# A nanobody against an ABM domain protein from Burkholderiales

The target is a small ABM domain-containing protein from Burkholderiales, and the sequence used may represent just one domain of it.

Target sequence: MNITRINTFVAKDGMEKSLREFLVSIVPLVEQSQGCASCQLLQNQHKPNEFILIEAWDSVSAHKASLKNIPPEKFSVVAPMLANPPTGSYYAAQI

The binder is a nanobody of 113 residues. Both chains are numbered sequentially, without an antibody numbering scheme.

Starting nanobody: QVQLQESGGGLVQAGGSLRLSCAASGNISSFILMGWYRQAPGKEREFVAAITRSGYIWYADSVKGRFTISRDNAKNTVYLQMNSLKPEDTAVYYCASGFGDYWGQGTQVTVSS

Computed backbone of the complex, before any changes:
């Protein structure tokens, strides 16, 4: 029943620091969401504009429900920092 | 629960235009992000265009200047206007919501030379 969500964020050139600061600020909000067991922010060492959030959730439904609680104002702030829209997928553990 | 249904695909000659529509069964104003993706036979699904609730827009480089994404919150619909179509635009076009949480079944676009 546990599920991993991996979200990818790619900053525009010159925006990686701003994107990092934004993502750091939202990690506690994600971690406090109903059904979230953990949230980790990572930066690709060879592609410094690329960040991922690895999130452990009780269920796909819990993650989807958490998206309804995102203030629209926060996404309006981050969108101009991004080279493309964020992407993400659900992953089930195999071992 | 949201369902997405694409329409407006078809066969068109190169240089022509098509307008795709994506009707949502749920309220699309609750989604931060809506977008269009496409998949040609034997290729990976690729990003085409996306629009945020506040109106911020991204386009893939391959479609900039030719495609226009828009949304009509009153009609609960997202559109993709495709102009100056090329054979390379031939694909199944998918509407997606959120960060890939919901996907439509796709609509075929075929551009003949």
């Amino acid at each position: 029943m546990n599920i991993t969500r991996i979200n990818t964020f790619v900053a525009k050139d010159g925006m990686e620091k701003s994107l990092r600061e934004f993502l750091v600020s939202i990690v506690p909000l994600v971690e406090q969401s109903q059904g979230c067991a953990s949230c980790q922010l990572l930066q690709n060492q060879h592609k410094p504009n690329e960040f991922i959030l690895i999130e452990a959730w009780d269920s796909v439904s819990a993650h989807k429900a958490s998206l309804k609680n995102i203030p629209p104002e926060k996404f309006s702030v981050v969108a101009p920092m991004l080279a493309n829209p964020p992407t993400g997928s659900y992953y089930a553990a195999q071992i | 629960q949201v369902q997405l249904q694409e329409s407006g695909g078809g066969l068109v000659q190169a240089g022509g235009s098509l307008r795709l529509s994506c009707a949502a069964s749920g309220n699309i104003s609750s989604f931060i992000l809506m977008g269009w993706y496409r998949q040609a036979p034997g290729k990976e699904r690729e990003f085409v265009a996306a629009i945020t609730r506040s109106g911020y827009i991204w386009y893939a480089d391959s479609v900039k200047g030719r495609f226009t994404i828009s949304r009509d919150n009153a009609k609960n619909t997202v559109y993709l206007q495709m102009n100056s179509l090329k054979p390379e635009d031939t694909a199944v076009y998918y509407c997606a919501s959120g960060f890939g949480d919901y996907w439509g079944q796709g609509t075929q676009v075929t551009v003949s030379s």

The site on the target took in a helical stretch from K64 to P80, the following loop from L82 to P86, and nearby residues such as R5, K12 and Y90. It mixed nonpolar side chains, including L67, I70, F75 and several prolines, with charged ones.

All structures here were computed, and every reported effect rests on a model's assessment of the interface, with nothing measured. Each mutant was made from the template, meaning the best design up to that point, and compared with it.

## CDR2 and CDR3 across the site

The first mutant combined T52G in CDR2 with D101E in CDR3. T52 had rested against the target's F75. D101 had formed a salt bridge with the target's R5, a backbone hydrogen bond with K64 and a hydrogen bond with Y90.

The pair was predicted to impair binding severely. G52 hardly reached F75, and E101 lay against K64 and L67 with none of the aspartate's polar bonds. Glutamate keeps the charge but is one carbon longer, which may have carried its carboxylate out of position. Glycine also removed packing and probably loosened the loop, so either change could have been responsible.

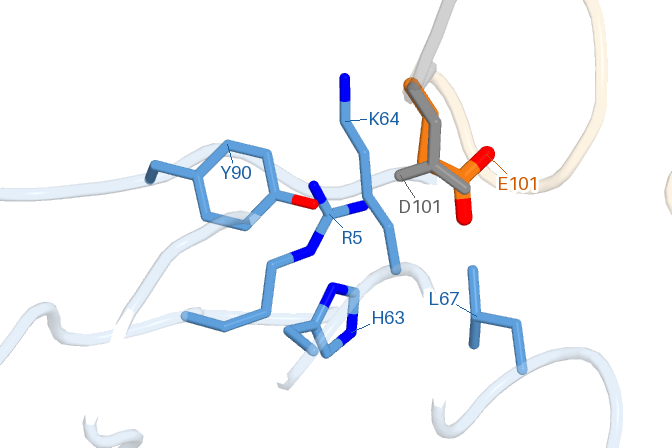
D101E near the target's R5, K64, L67 and Y90, with the old side chain in gray, the new one in orange and target residues in blue. These views use one predicted model apiece and draw its polar contacts as dashes; the discussion ignores those that don't recur across predictions.

Y56F and W58S came next, both in CDR2. Y56 had hydrogen-bonded to the target's K12 and leaned on A79 and P80. W58 had spread over the target's F75, A79, L82, N84 and P85, with a hydrogen bond to the backbone of L82.

By the model, this mutant was far less likely to bind, and it could not be placed reliably on the target. Phenylalanine lacks the hydroxyl that tyrosine can offer a lysine, and serine covers very little of the area of an indole. Both losses may have mattered.

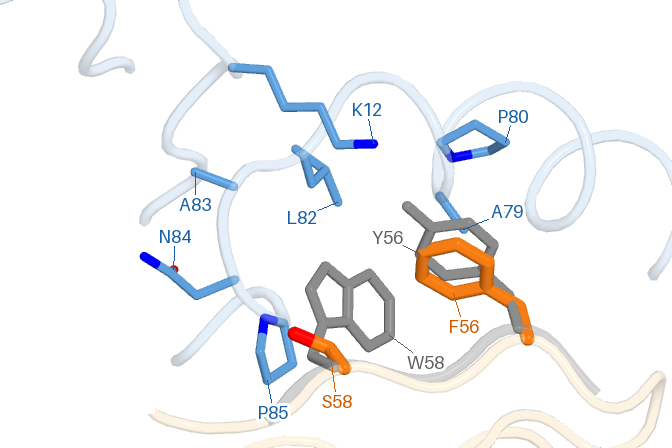
Y56F and W58S laid onto the template's pose, with the target's K12, A79, P80, L82 and P85.

W58L was then tested alone, replacing the ring system that had spanned the target from F75 to P85 and bonded to the L82 backbone.

This single change was predicted to diminish binding sharply, and no dependable pose emerged. Hydrophobicity alone was evidently insufficient. Leucine has neither the broad, flat face of tryptophan nor its ring NH, and the site probably favored having both.

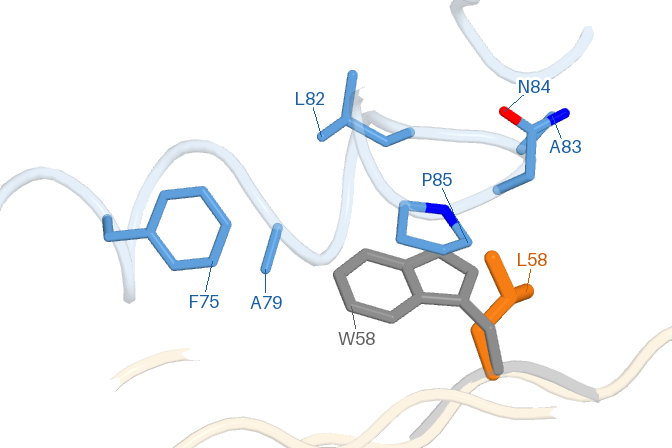
W58L overlaid on the template's pose beside the target's F75, A79, L82, N84 and P85.

Another mutant paired A50K with Y56I. The small A50 had sat against the target's P85, while Y56 had joined K12 to the A79 and P80 patch.

It was expected to be a weaker binder. K50 still touched P85 and I56 still met A79 and P80, but the K12 hydrogen bond was gone. The binder's F99 picked up the target's F9, while L33 lost P85 and W58 lost F75 and L82. The long lysine may have crowded these neighbours, although the missing tyrosine hydroxyl offers another explanation.

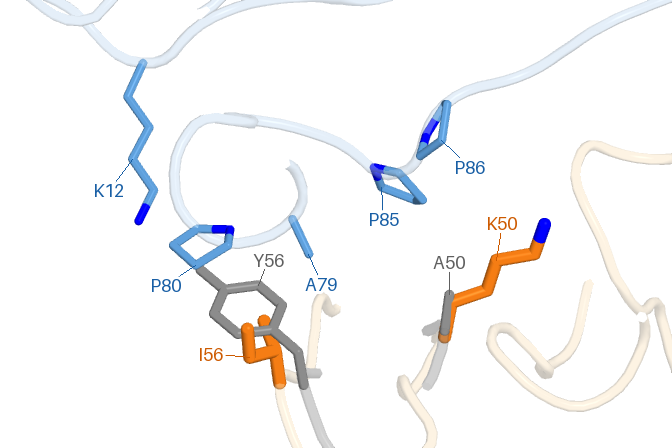
Y56I and A50K with the target's K12, A79, P80 and P85.

L33V in CDR1 was combined with W58L. Both original residues had touched the target's P85, with W58 also covering F75, A79, L82 and N84.

A much weaker binder was expected, and the model found no convincing arrangement of the two chains. W58L had done the same alone, so this said little about valine at position 33. The starting design remained the template.

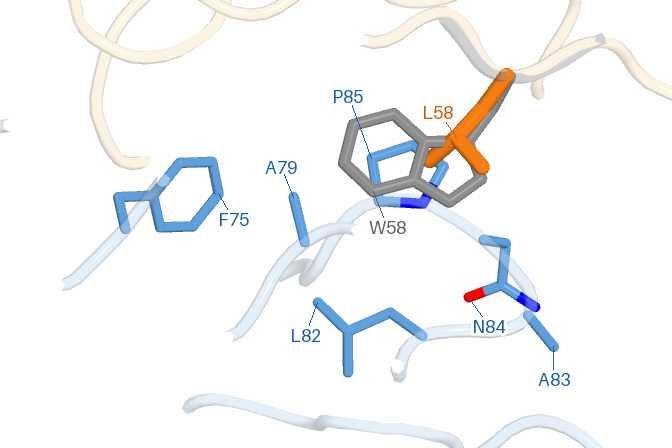
W58L placed on the template's pose, with the target's F75, A79, L82 and P85.

## The CDR2 tip and its neighbours

R53S and S54R exchanged two adjacent residues in CDR2. R53 had made no consistent contact with the target, and S54 had hydrogen-bonded to the target's S76.

The exchange was predicted to improve binding, and both changes were carried into a new template. S53 only grazed the target's P72, but R54 lay along P72 and E73 and formed a salt bridge with E73. Moving the arginine one place plausibly brought its charge within reach of an acidic partner, though neither change was tested alone.

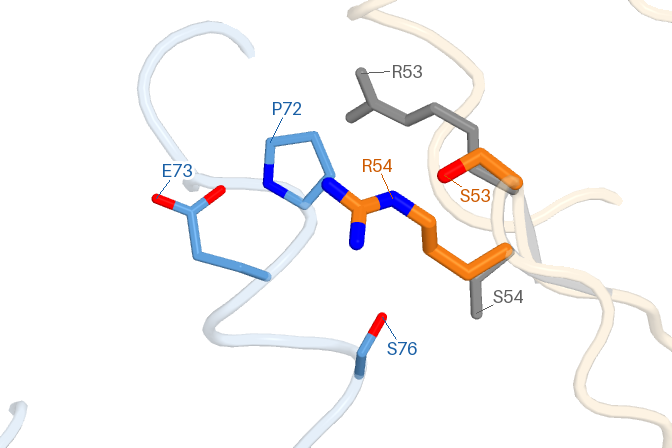
S54R and R53S beside the target's P72, E73 and S76.

On this template, T52M was joined with W58S. T52 had contacted the target's F75, which W58 had also covered along with the stretch from A79 to P85.

The model made binding far less likely and gave no trustworthy pose. Loss of the tryptophan seemed explanation enough. Whatever the longer methionine might offer F75, it did not compensate.

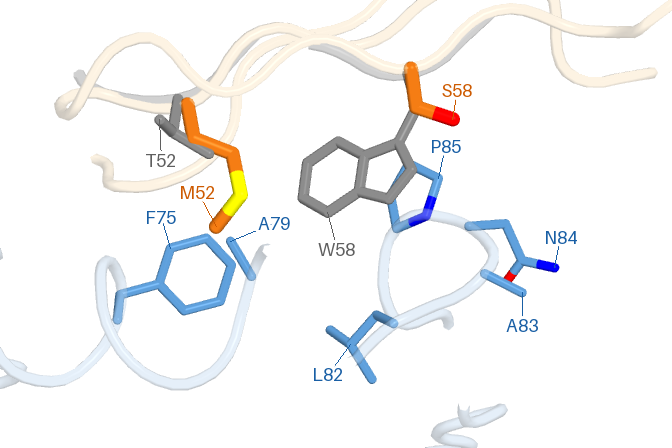
W58S and T52M superimposed on the template's pose near the target's F75, A79, L82 and P85.

The next pair was L33E and R54F. In the template, L33 had touched the target's F75 and P85, and R54 had lain on P72 and paired with E73.

Predicted binding was essentially unchanged, and the template was retained. E33 kept only P85, while F54 settled on the target's F75, S76 and A79. The binder's F47 and W58 gained N84 and A83 respectively, and Y102 formed a hydrogen bond to K64. Meanwhile, I32 lost I70, F99 lost L67 and D101 lost its bond to K64. Gains and losses may have cancelled, with aromatic packing at position 54 standing in for the salt bridge.

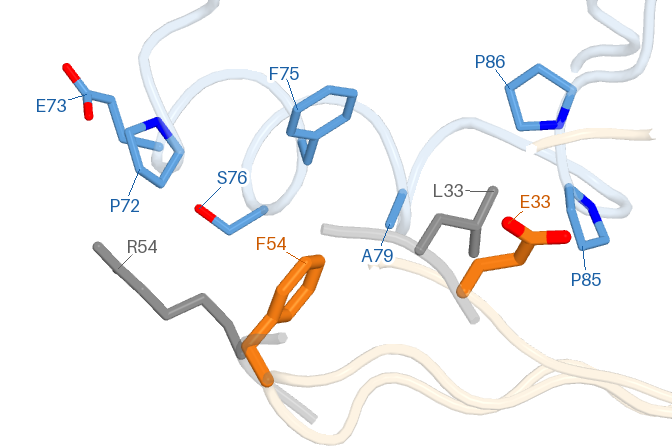
R54F and L33E with the target's P72, E73, F75, S76, A79 and P85.

A50R and Y56W enlarged two CDR2 residues. A50 had met the target's P85, and Y56 had bonded to K12 while resting on A79 and P80.

Together they were predicted to impair binding greatly, leaving the pose uncertain. As with the earlier lysine, a long, charged residue may have fitted poorly beside P85. Tryptophan also could not reproduce the tyrosine's hydroxyl, and the two effects were not separable.

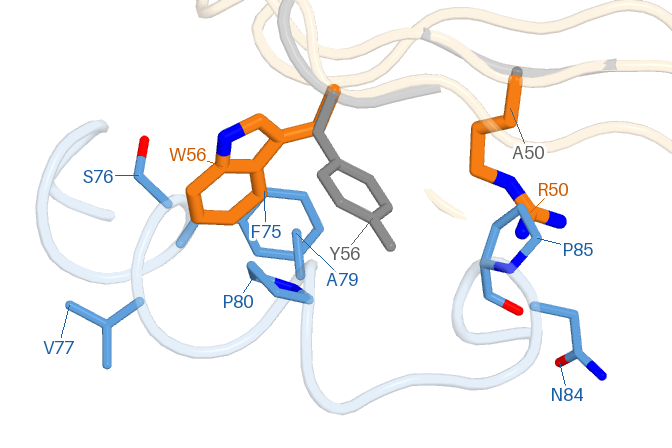
Y56W and A50R laid onto the template's pose, with the target's F75, A79, P80 and P85.

S53T added one methyl group to a residue that had only brushed the target's P72.

By the model, the mutant was less likely to bind. T53 had no stable contact of its own. The binder's F99 gained T87 but lost L67, D101 lost its bond to K64, and R54 lost the salt bridge with E73. A branched side chain may have shifted the loop and its arginine, but the contacts did not establish a cause.

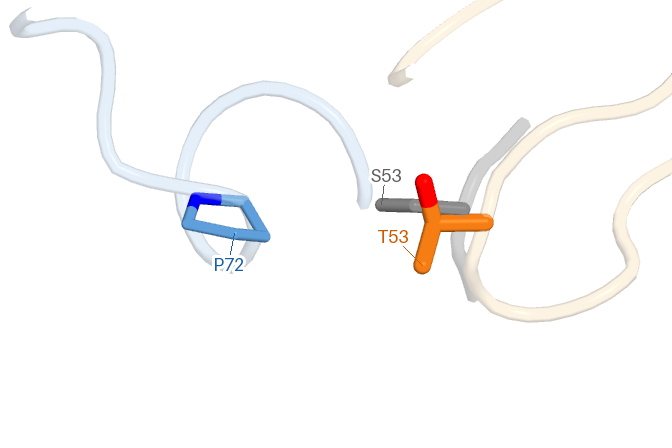
S53T next to the target's P72.

S53G and R54S shortened both residues at the tip. S53 had been at the edge of the target's P72, and R54 had engaged P72 and E73.

This was predicted to diminish binding. G53 made no lasting contact, and S54 only skimmed S76. The result suggested that removing R53 had not been the whole benefit of the earlier exchange, although added flexibility from glycine could also have contributed.

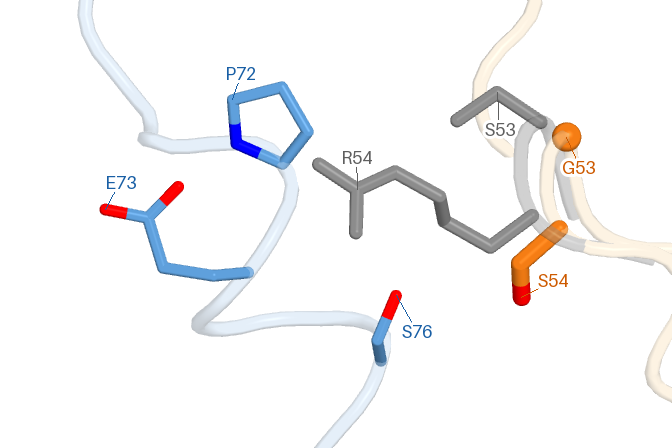
R54S and S53G near the target's P72, E73 and S76.

## The CDR2 aromatics and CDR1

Y56R was made alone, at the tyrosine that had bonded to the target's K12 and lain over A79 and P80.

The mutant was expected to be a far weaker binder, and its position on the target was unresolved. Arginine would bring a positive charge toward K12 while giving up the aromatic ring. Of the residues tried here, only tyrosine combined a ring for the proline with a hydroxyl for the lysine, which may explain why it suited the site.

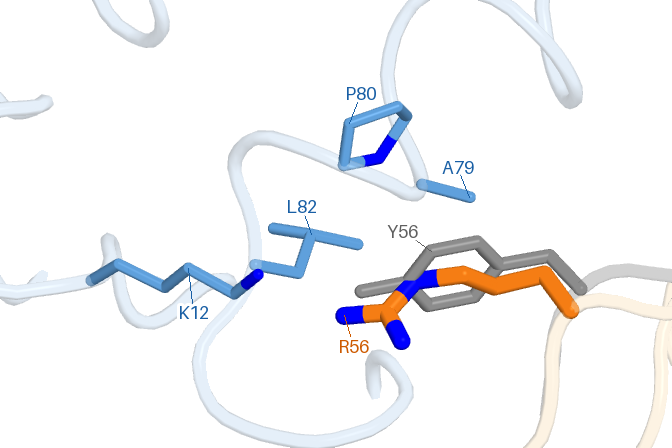
Y56R with the target's K12, A79, P80 and L82.

S29A in CDR1 accompanied W58Y. S29 had made only glancing contact with the target's K68, while W58 had covered F75 through P85 and bonded to the L82 backbone.

A large impairment of binding was predicted, although a pose was retained. A29 rested on K68. Y58 still touched A79, L82, N84 and P85, but it lost F75 and bonded to the backbone of A79 in place of L82. The smaller ring and differently placed donor were the likelier cause, with a contribution from S29A not excluded.

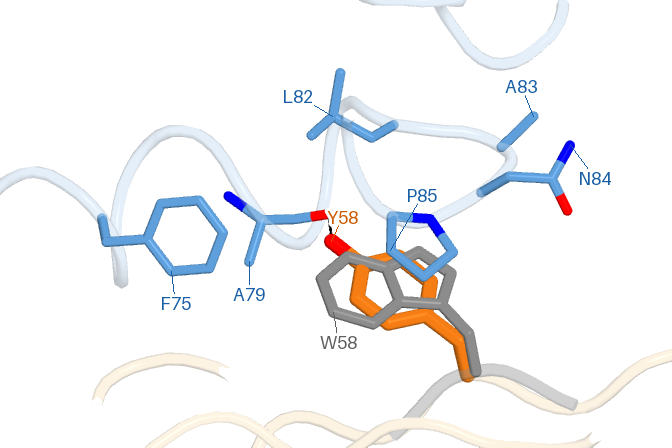
W58Y among the target's F75, A79, L82, N84 and P85.

S30K was paired with W58H. S30 had scarcely touched the target's K68, in contrast to the wide footprint of W58 between F75 and P85.

Binding was far less likely by the model, which settled on no reliable pose. Histidine can offer a ring NH but has much less surface than tryptophan. A lysine near the target's K68 might have added repulsion.

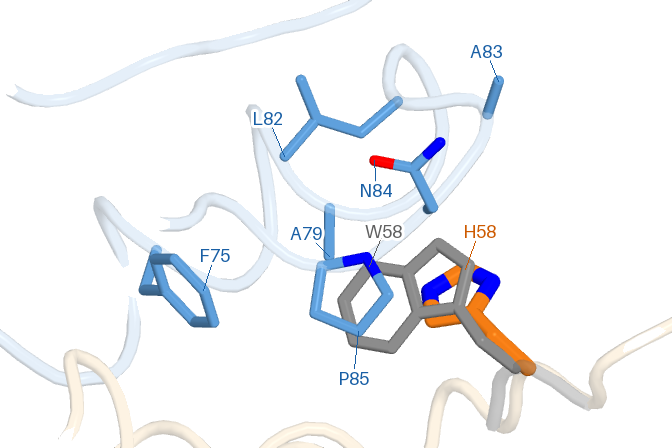
W58H overlaid on the template's pose, with the target's F75, A79, L82 and P85.

## Around the target's K64 to F75

I32F changed a single CDR1 residue that had packed against the target's I70 and F75.

It was predicted to boost binding and became part of the template. F32 kept the same partners, and its larger ring probably filled the space between them more fully. The rest of the interface also adjusted: the binder's S29 gained L67, while F99 gave up L67 and reached the target's N7 and F9.

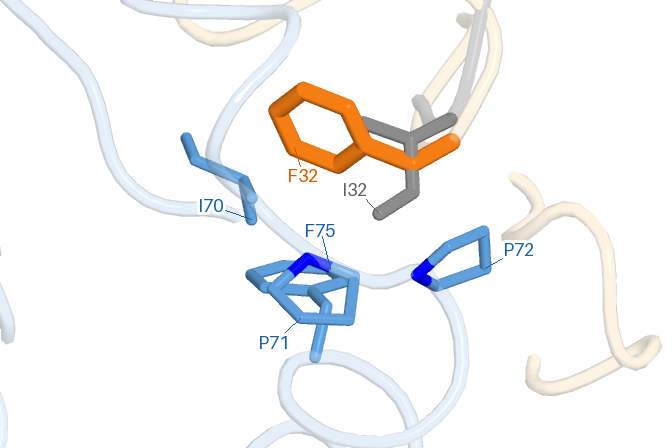
I32F beside the target's I70, P71, P72 and F75.

S29N and S53D followed. S29 now rested on the target's L67 and K68, and S53 was still marginally in touch with P72.

The mutant was expected to bind about as well as the template and was not carried forward. N29 and D53 kept the contacts of the serines they replaced. These peripheral positions apparently had room for small polar alternatives, with no new bond to show for them.

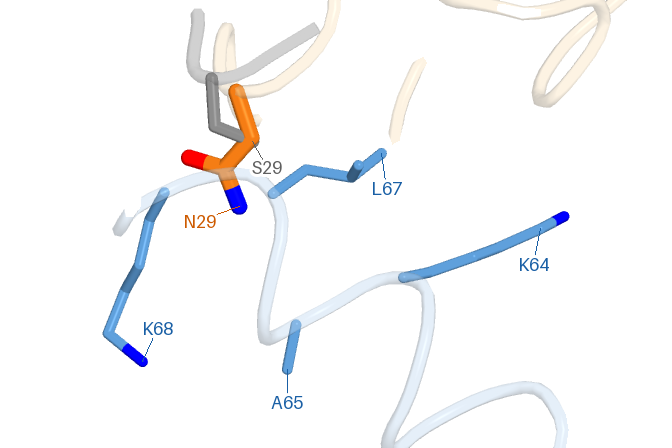
S29N near the target's K64, L67 and K68.

R54D was combined with D101T. In this template, R54 had only light contact with the target's P72, E73 and S76. D101 had held its salt bridge with R5 and backbone bond with K64, and also touched L67.

The changes were predicted to impair binding. D54 hydrogen-bonded to S76, and T101 hydrogen-bonded to R5 while contacting K64, L67 and Y90. The binder's N27 gained K68, but S29 lost L67, F32 lost I70 and F99 lost N7. Trading the R5 salt bridge for a neutral bond was a plausible cost, as was placing an acid near E73.

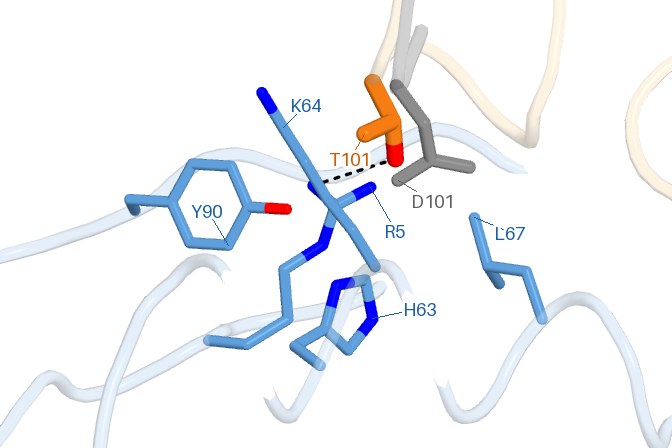
D101T with the target's R5, K64, L67 and Y90.

## The whole interface

The best design carried I32F, R53S and S54R. It had a confidently modelled interface and was expected to be a much stronger binder than the starting nanobody.

Final nanobody: QVQLQESGGGLVQAGGSLRLSCAASGNISSFFLMGWYRQAPGKEREFVAAITSRGYIWYADSVKGRFTISRDNAKNTVYLQMNSLKPEDTAVYYCASGFGDYWGQGTQVTVSS

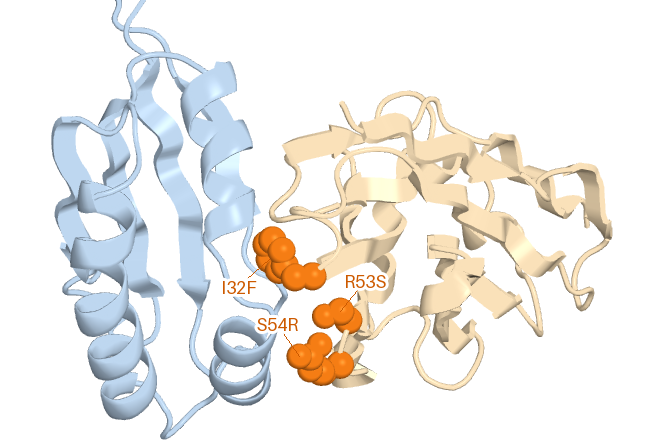
The final complex, with the target in pale blue, the binder in pale orange and the side chains that differ from the start as orange spheres.

The predictions favored an interface built around the binder's aromatic residues. W58 covered the target from F75 to P85 and bonded to the L82 backbone, while Y56 linked K12 with A79 and P80. Every mutant replacing either was predicted to be weaker, including a single change at each position. Phenylalanine was preferred to isoleucine at 32, against I70 and F75.

In CDR3, the predictions favored keeping the short, acidic D101 opposite the target's R5, though it was changed only in pairs. F99, never varied, contacted N7, F9, F75, P86 and T87 and made backbone bonds with R5 and G88. At the CDR2 tip, S53 with R54 was favored, but the E73 salt bridge did not persist in the final model, and phenylalanine at 54 was tolerated alongside L33E.

The clearest things to avoid, by these predictions, were a smaller residue at 58, arginine at 56 and threonine at 53. Paired changes also argued, less firmly, against long basic residues at 50, glycine at 52, and lengthening or neutralizing D101.